# Fitting a minibinder to a putative lipid kinase

How do you cover a protein surface that mixes oily side chains with positive charges? Leucine, isoleucine and phenylalanine favor being hidden from water, while lysine and arginine are costly to bury without a polar partner. A largely helical site on a putative lipid kinase from Anaerococcus hydrogenalis poses this problem.

The target sequence is: MGTGNDFSKNFSYKNFKVENLLNLKDRKIDLIKVNNKIGINVLSLGFDTLVLEKAYEFLNKNPHLGKKAYLLGVIKALKHLSYKDLSFKIYDKDNKAIEFEDKFLLSAICNGGYYGSGFNPAPSAKIDDGLLNLVYAKKLPNLLLPSLIIRYKFGLLEKSKYLDEIKIKKGQIRSSEKILANIDGEIFESKKINFQILENSLTWTYFDKTQKKC

The starting minibinder, 92 residues long, is: SDNENLRILLKALDIVDGDDDPDDPEEALKLARKQIKDMRRILEKNKDSKLAEEALEAMFIIASYFRIVIGPDSEDAQEFLEVLFNFYFGSS

The predicted pose of the binder on its target:
């Protein structure tokens, strides 16, 4: 998984001491089912996956680049940018069906808020609230692309009219062309992507920093 | 300094934010050159402080995009990109 290390950033393992062994706690977290796969952190498609694909090409040639390969991936993906005609059918937090279609630059369905290459498009995402955060960008003016990508990368969504965020439980994305997508950094293609939250499906052991010595 | 770094990032975003693209390629080029000059001014004003990696990444994305869209003849974007590239991928 390309996002496992980033997912652990939702937990703290610093300052471990022997006296705190009795403060270990378990937490149930949600997972994402994507077609026949299980993910932990994020399903994304469009520009995000193109960035990832280009970053992997840079890392294959020079592993020493590390996280900087993702910035180079963004730059390379901008040269190959295309909008995709996508149809969404999603179910919000109240199980209300919402259907829409448009030309899209990117979409991310997030369980965790932070994932690889420093992207945090859904900083309000919670790993245990039974919800996913759908963030998407429709077609937009070319000179606004840099600001949108930066806002998306850093989760600064509220002032852009081209970025939207919706809390959802499940959905389906369809296209007449294969969609380039990834689940936790694993790239795949499909014309139809089904996704849903799997509530309380993983027990994660963590250290509770709020405990104090008695 | 985290508040200072966010402020600098938001300044870079403010330069490139807007409601409209110019339809005329010449007007789009003029706007992009002005945006690059404004971002170079932010970098120069802050050259003695450590800019946050996020602000440098944002400026790098913007400069690279304008070089791609306007073409390789944009000396302002290419020069600024080279400075940002050396700063970001250098050992400092």
């Amino acid at each position: 998984m390309g996002t496992g290390n980033d997912f652990s950033k939702n937990f703290s393992y610093k300052n471990f001491k022997v006296e705190n062994l009795l403060n270990l706690k378990d937490r149930k977290i949600d997972l994402i089912k994507v077609n026949n796969k299980i993910g932990i952190n994020v399903l994304s498609l469009g520009f995000d996956t193109l960035v990832l694909e280009k970053a992997y090409e840079f890392l294959n040639k020079n592993p020493h680049l590390g996280k900087k390969a993702y910035l180079l991936g963004v730059i390379k993906a901008l040269k190959h940018l295309s909008y995709k005609d996508l149809s969404f059918k999603i179910y919000d937090k109240d199980n209300k069906a919402i259907e829409f279609e448009d030309k899209f630059l990117l979409s991310a369905i997030c369980n965790g808020g932070y994932y690889g290459s420093g992207f945090n498009p859904a900083p309000s995402a919670k790993i245990d609230d039974g919800l996913l955060n759908l963030v998407y960008a429709k077609k937009l003016p070319n000179l606004l692309l840099p600001s949108l990508i930066i806002r998306y990368k850093f989760g600064l969504l509220e002032k852009s009219k081209y970025l939207d965020e919706i809390k959802i439980k499940k959905g389906q994305i369809r296209s007449s062309e294969k969609i380039l997508a990834n689940i936790d950094g694993e790239i795949f293609e499909s014309k139809k992507i089904n996704f849903q939250i799997l509530e309380n499906s993983l027990t994660w052991t963590y250290f509770d920093k709020t405990q104090k010595k008695c | 300094s985290d508040n200072e770094n966010l402020r600098i990032l938001l300044k870079a975003l403010d330069i490139v934010d807007g409601d409209d693209d110019p339809d005329d390629p010449e007007e789009a080029l003029k706007l992009a050159r002005k945006q690059i000059k404004d971002m170079r001014r932010i970098l120069e004003k802050n050259k003695d402080s450590k800019l946050a990696e996020e602000a440098l990444e944002a400026m790098f994305i913007i400069a690279s995009y304008f070089r791609i869209v306007i073409g390789p003849d944009s000396e302002d974007a290419q020069e600024f990109l080279e400075v940002l590239f050396n700063f970001y991928f250098g050992s400092s």

All structures and binding effects here come from computation, not experiment. Each step mutates the incumbent, the best design so far, and only improvements carry forward. Residues belong to the binder unless identified as the target's.

## 1. E57→Q

Does the E57→Q variant retain less affinity than the starting design? Yes, it is predicted to retain less. On helix 3, E57 lies against target L71 and forms a salt bridge with target K153. Glutamine has similar reach but no charge, so losing that pairing is a plausible cause, although the variant cannot be placed reliably on the target.

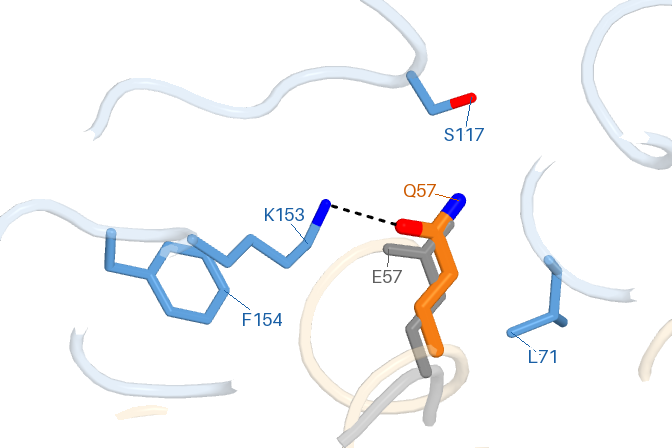
E57→Q, with the old side chain gray, the new one orange, and target residues including L71, K153 and F154 blue. Throughout, dashed lines are the polar contacts of just the one model drawn; only those that persist from model to model count as bonds in the text.

## 2. D21→Y + P22→F + A58→N + Y65→I

Is D21→Y + P22→F + A58→N + Y65→I worse at binding than the incumbent? Yes, far worse, by prediction. In a loop, D21 hydrogen-bonds to the target backbone at N142 and L143, while P22 grazes target L143. On helix 3, A58 meets target I150, and Y65 nestles against target L78, N142, L145 and P146. No dependable bound structure emerges, and this step cannot apportion the blame.

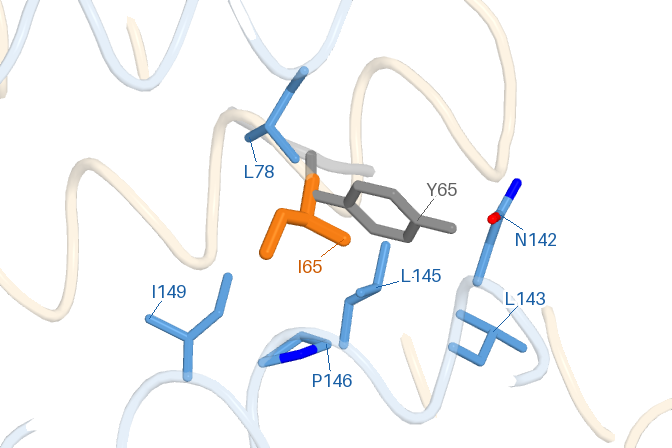
Y65→I among target L78, N142, L145 and P146.

## 3. G18→F

If you try G18→F, what outcome do you anticipate? A decline in computed binding. G18, on helix 1, only brushes target L144. There may be too little room for a ring where glycine sits, but the variant's placement is too uncertain to confirm it.

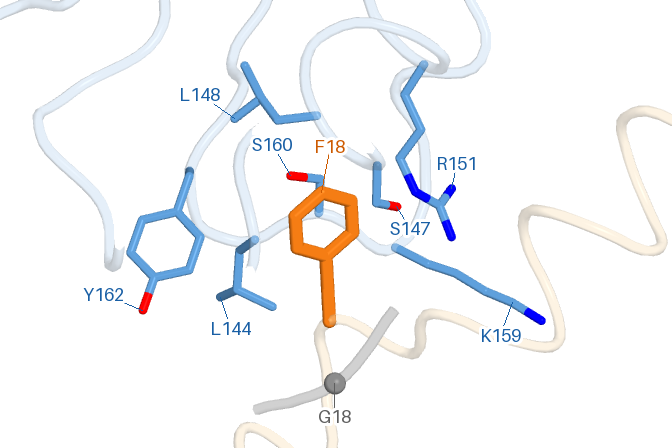
G18→F near target L144, S147 and R151.

## 4. A28→Q

After A28→Q, how well does the design bind? Better than before, the prediction says, so it becomes the incumbent. Both alanine and glutamine at this helix 2 position make only glancing contact with target L143, which leaves the gain unexplained.

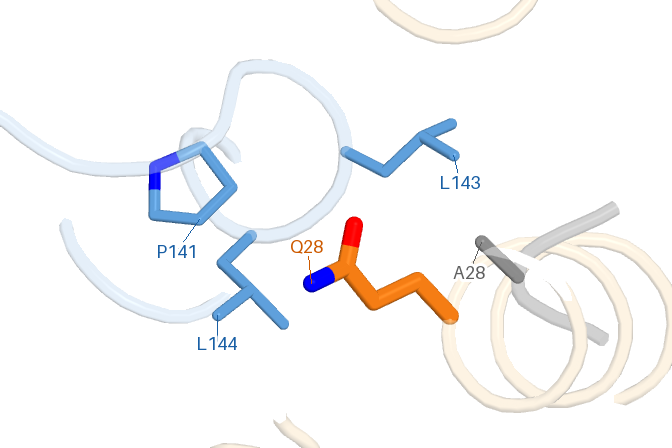
A28→Q near target P141, L143 and L144, with the old binder overlaid on the new pose.

## 5. D17→E

Does D17→E do anything to binding at all? Yes, it strengthens modelled binding, and it is kept. D17, on helix 1, reaches target S147 and R151 in the starting design but has no stable partner in the incumbent. E17 restores the hydrogen bond to S147 and the salt bridge with R151, and also rests on target L144. Its extra methylene probably brings the charge within easier reach. D21 also regains its hydrogen bonds to the target backbone.

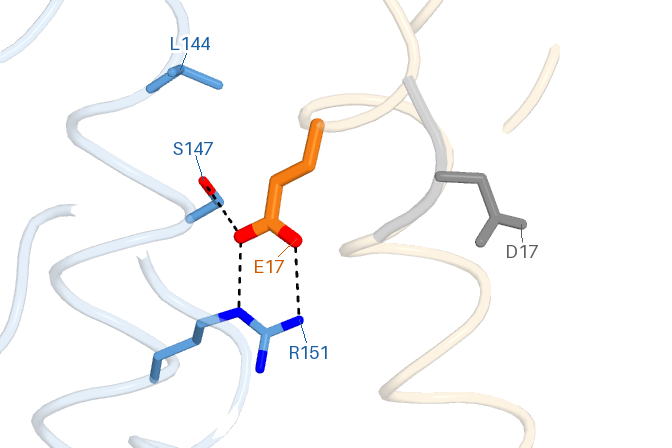
D17→E beside target L144, S147 and R151, with the old binder overlaid on the new pose.

## 6. F60→N

Which word fits binding after F60→N, stronger or weaker? Weaker, by a large predicted margin. F60, on helix 3, covers target L71 and I75. Small, polar asparagine is presumably a poor cover for these oily side chains, and the variant finds no convincing position on the target.

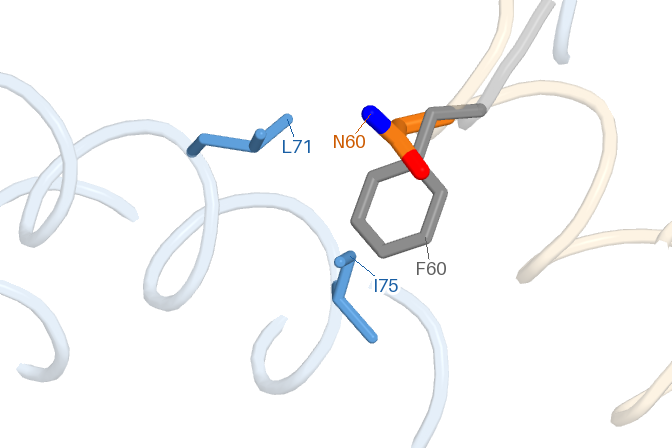
F60→N opposite target L71 and I75.

## 7. S64→Y

Does S64→Y leave less affinity than the incumbent has? Yes, much less is expected. Serine and tyrosine both touch target I75 from helix 3, but with tyrosine, D21 loses its hydrogen bonds to the backbone of target N142 and L143. The larger side chain may nudge the binder out of alignment.

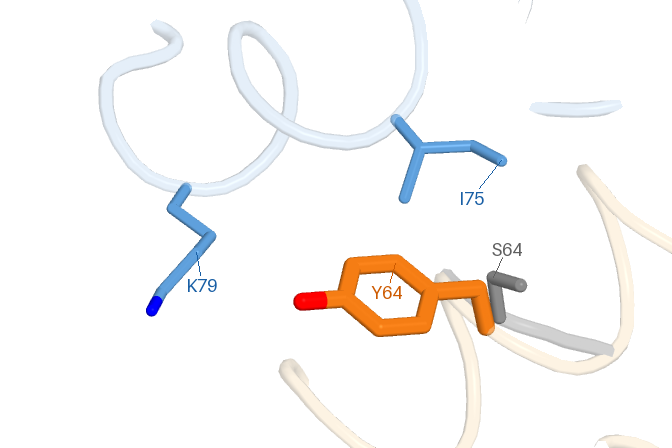
S64→Y beside target I75 and K79.

## 8. L13→F

Is the L13→F variant a poorer binder than the incumbent? Yes, it is computed to be far poorer. From helix 1, L13 fits among target S147, I150 and R151. A broad, rigid ring may not suit that space, though there is no trustworthy complex to inspect.

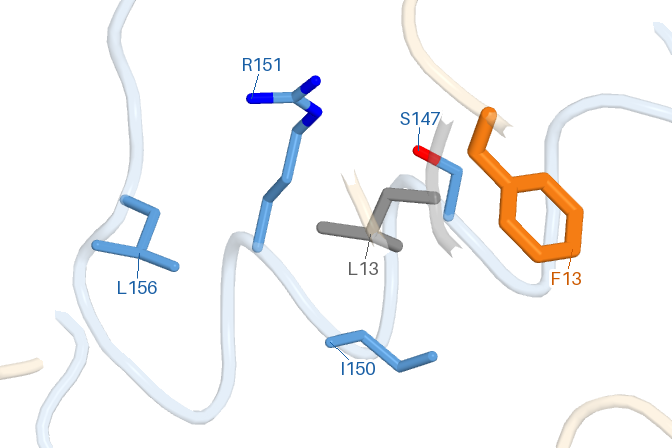
L13→F among target S147, I150, R151 and L156.

## 9. Y65→I

What would you anticipate from Y65→I alone? A steep decline in predicted binding. Tyrosine lies against target L78, L145 and P146 while hydrogen-bonding to the backbone of target N142. Isoleucine is shorter and lacks the hydroxyl, so it probably cannot do both jobs, and its placement is unresolved. This mutation is damaging even without its companions from step 2.

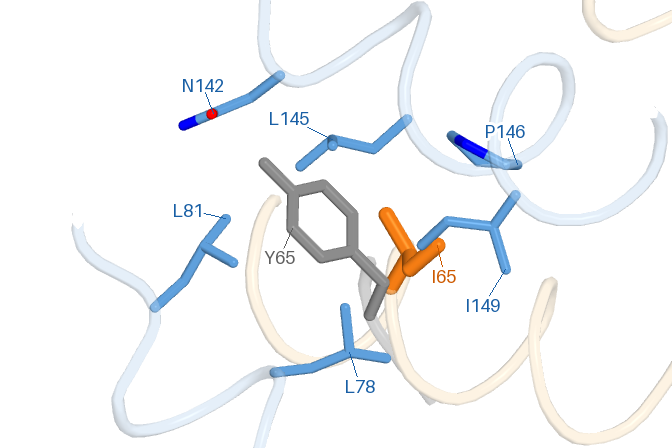
Y65→I surrounded by target L78, L81, N142, L145 and P146.

## 10. L13→M

How well does the design bind after L13→M? Less well than before, in the model. Methionine keeps target S147 and reaches P146, but gives up leucine's contacts with I150 and R151. Nearby, L9 leaves target L156, and V16 leaves target S147. Taken with step 8, this suggests that leucine's shape matters as well as its oiliness.

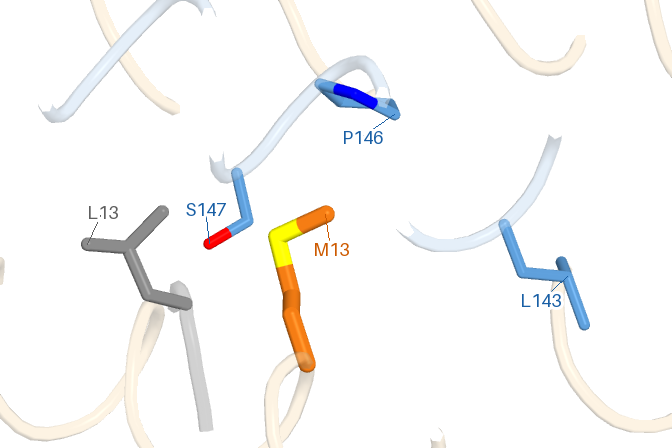
L13→M near target L143, P146 and S147, with the old binder overlaid on the new pose.

## 11. L10→I

Does L10→I make any difference? Yes, it greatly weakens computed binding. L10, on helix 1, skims target L156, whereas I10 has no lasting contact. D21 also loses its hydrogen bonds to the target backbone, and L31 leaves target L143. Isoleucine branches close to the backbone, which might disturb how the helix sits.

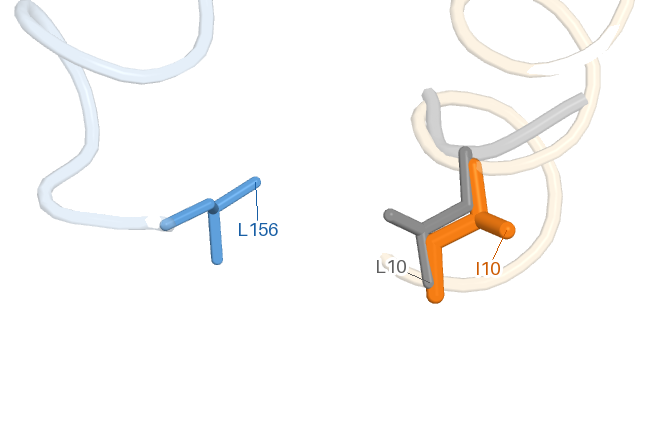
L10→I near target L156.

## 12. L10→W + E53→D + F66→Y + I70→F

Is binding stronger or weaker with L10→W + E53→D + F66→Y + I70→F? Stronger, as modelled, and all four mutations join the incumbent. W10 lies against target R151 and L156, where leucine hardly reaches. On helix 3, D53 gives up the salt bridge with target K67, Y66 loosens its contact with target L143, and F70 touches L143 as isoleucine does.

Elsewhere, I61 gains target P146 and I68 gains target L78, while V16, E17 and D21 lose some packing. Tryptophan's broad surface is a tempting explanation, but no mutation here is tested alone, so the credit belongs to the set.

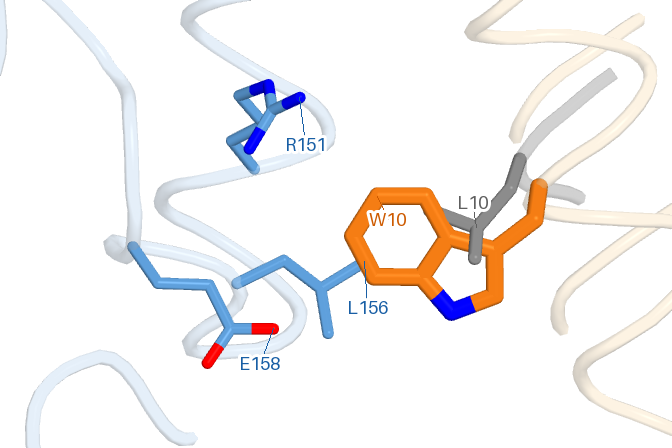
L10→W beside target R151, L156 and E158.

## 13. L13→F

In this new incumbent, does L13→F cost affinity? Yes, the predicted loss is large. F13 keeps target I150 and R151 and trades S147 for L156. Although Y66 settles onto target L143, I61 loses target I150. The ring seems to upset the packing around it.

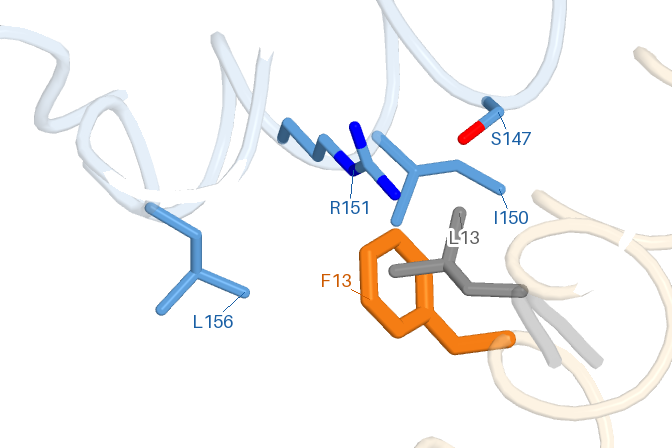
L13→F with target S147, I150, R151 and L156.

## 14. L9→N

Does the L9→N variant bind worse than the incumbent? Yes, far worse in the calculation. L9, on helix 1, covers target F154 and L156, while asparagine holds neither. The binder shifts, L13 loses target S147 and R151, and E17 loses its hydrogen bond to target S147. This oily contact probably anchors the helix.

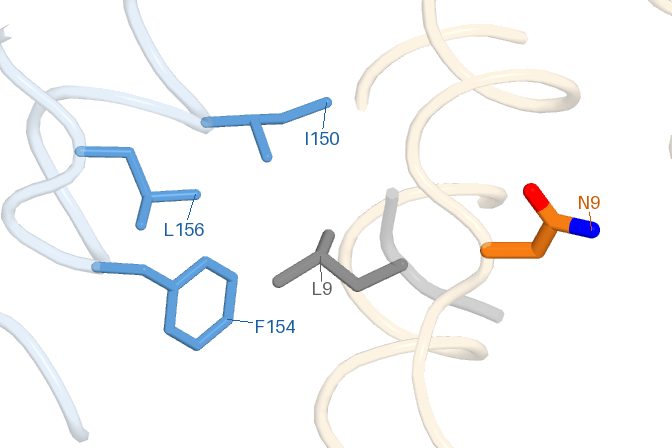
L9→N near target I150, F154 and L156.

## 15. I62→M

If you make I62→M, what should you expect? A large fall in modelled binding. On helix 3, methionine keeps isoleucine's contact with target I150 and adds target P146. The contacts do not explain the loss, a reminder that touching more need not mean fitting better.

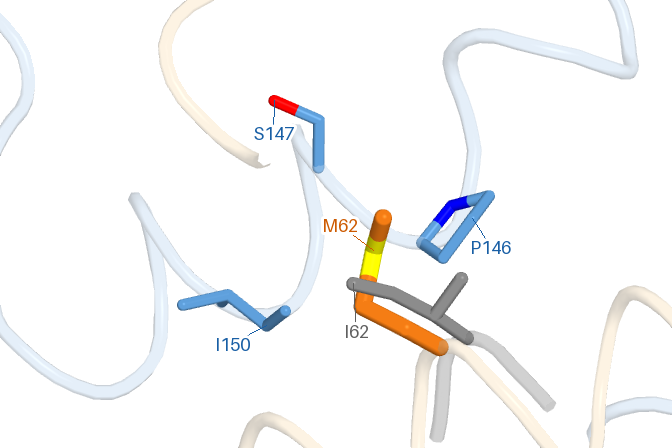
I62→M beside target P146, S147 and I150.

## 16. V16→T + I68→Q + Y88→E + F89→L

How does binding fare after V16→T + I68→Q + Y88→E + F89→L? It is expected to be much weaker. T16 meets target S147 more firmly than valine does, but Q68 only grazes target I75 and K79, where isoleucine rests on L78 and K79. On helix 4, the hold of Y88 and F89 across target K68, L71 and L72 disappears. E17 also lets go of target S147. The lost aromatic packing may matter, though the effects cannot be separated.

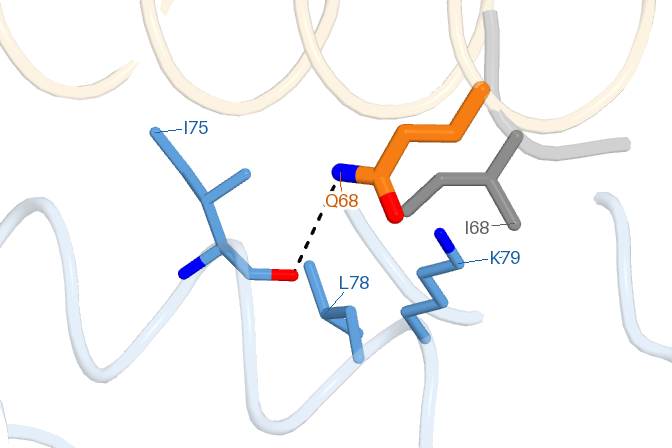
I68→Q near target I75, L78 and K79.

## 17. Y88→F

Does Y88→F affect binding at all? Yes, it sharply weakens predicted binding. F88 keeps the hydrogen bond from its backbone to target K68 and still touches target L71, but no longer packs against K68. I68 loses target L78, while I62 gains target P146. The hydroxyl may help orient the ring, although no hydrogen bond from it to the target is seen.

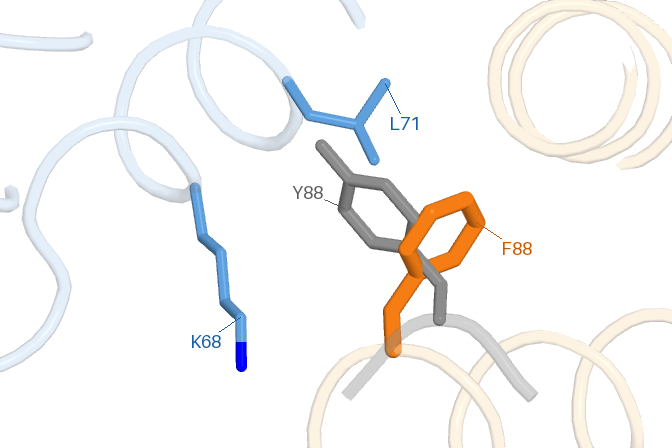
Y88→F beside target K68 and L71.

## 18. D53→F

Would you call binding after D53→F stronger or weaker? Much weaker, according to the prediction. D53 only just reaches target K67, and F53 finds no steady partner. An acid may still attract that lysine from a distance, whereas phenylalanine could leave an oily ring exposed.

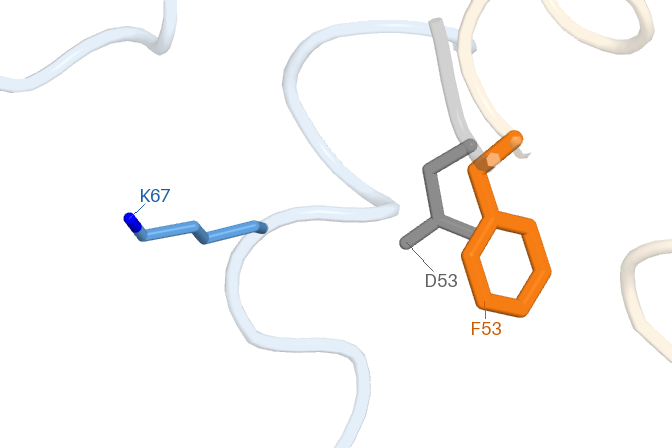
D53→F near target K67.

## What this target wants from a binder

The best design comes from step 12 and is predicted to bind far better than the start. It carries L10→W + D17→E + A28→Q + E53→D + F66→Y + I70→F.

Its sequence is: SDNENLRILWKALDIVEGDDDPDDPEEQLKLARKQIKDMRRILEKNKDSKLADEALEAMFIIASYYRIVFGPDSEDAQEFLEVLFNFYFGSS

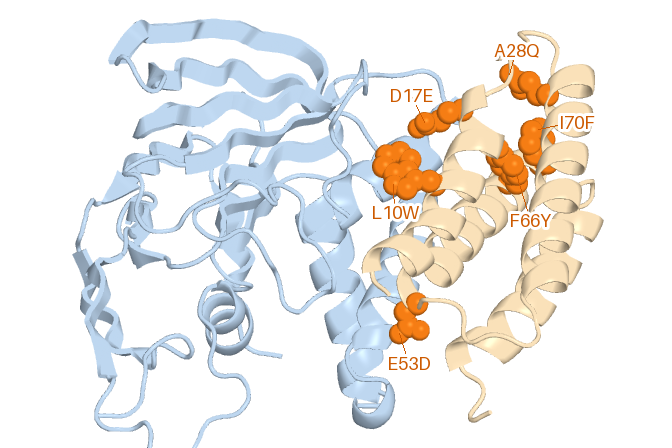
The final complex, with the target pale blue, the binder pale orange, and side chains that differ from the start as orange spheres.

The predictions favor a closely fitted hydrophobic center. On helix 3, F60 and I61 cover the target's L71 region, I61 and I62 meet target I150, and Y65 combines packing with a hydrogen bond to the backbone of target N142. Helix 1 does best with leucine at 9, against target F154 and L156, and at 13, against target I150. Helix 4 supplies the aromatic Y88 and F89 around target K68. W10 and F70 also pack at the interface, but are supported only as part of a combination.

Around this center, the predictions favor acids facing the target's positive charges: E17 toward R151, E57 toward K153, and an acid at 53 near K67. They also favor Q28, for unclear reasons. They argue against asparagine at 9 or 60, and against introducing rings at 13, 18, 53 or 64. Even L10→I, I62→M and Y88→F carry large predicted costs, so chemical resemblance alone is a poor guide at this site.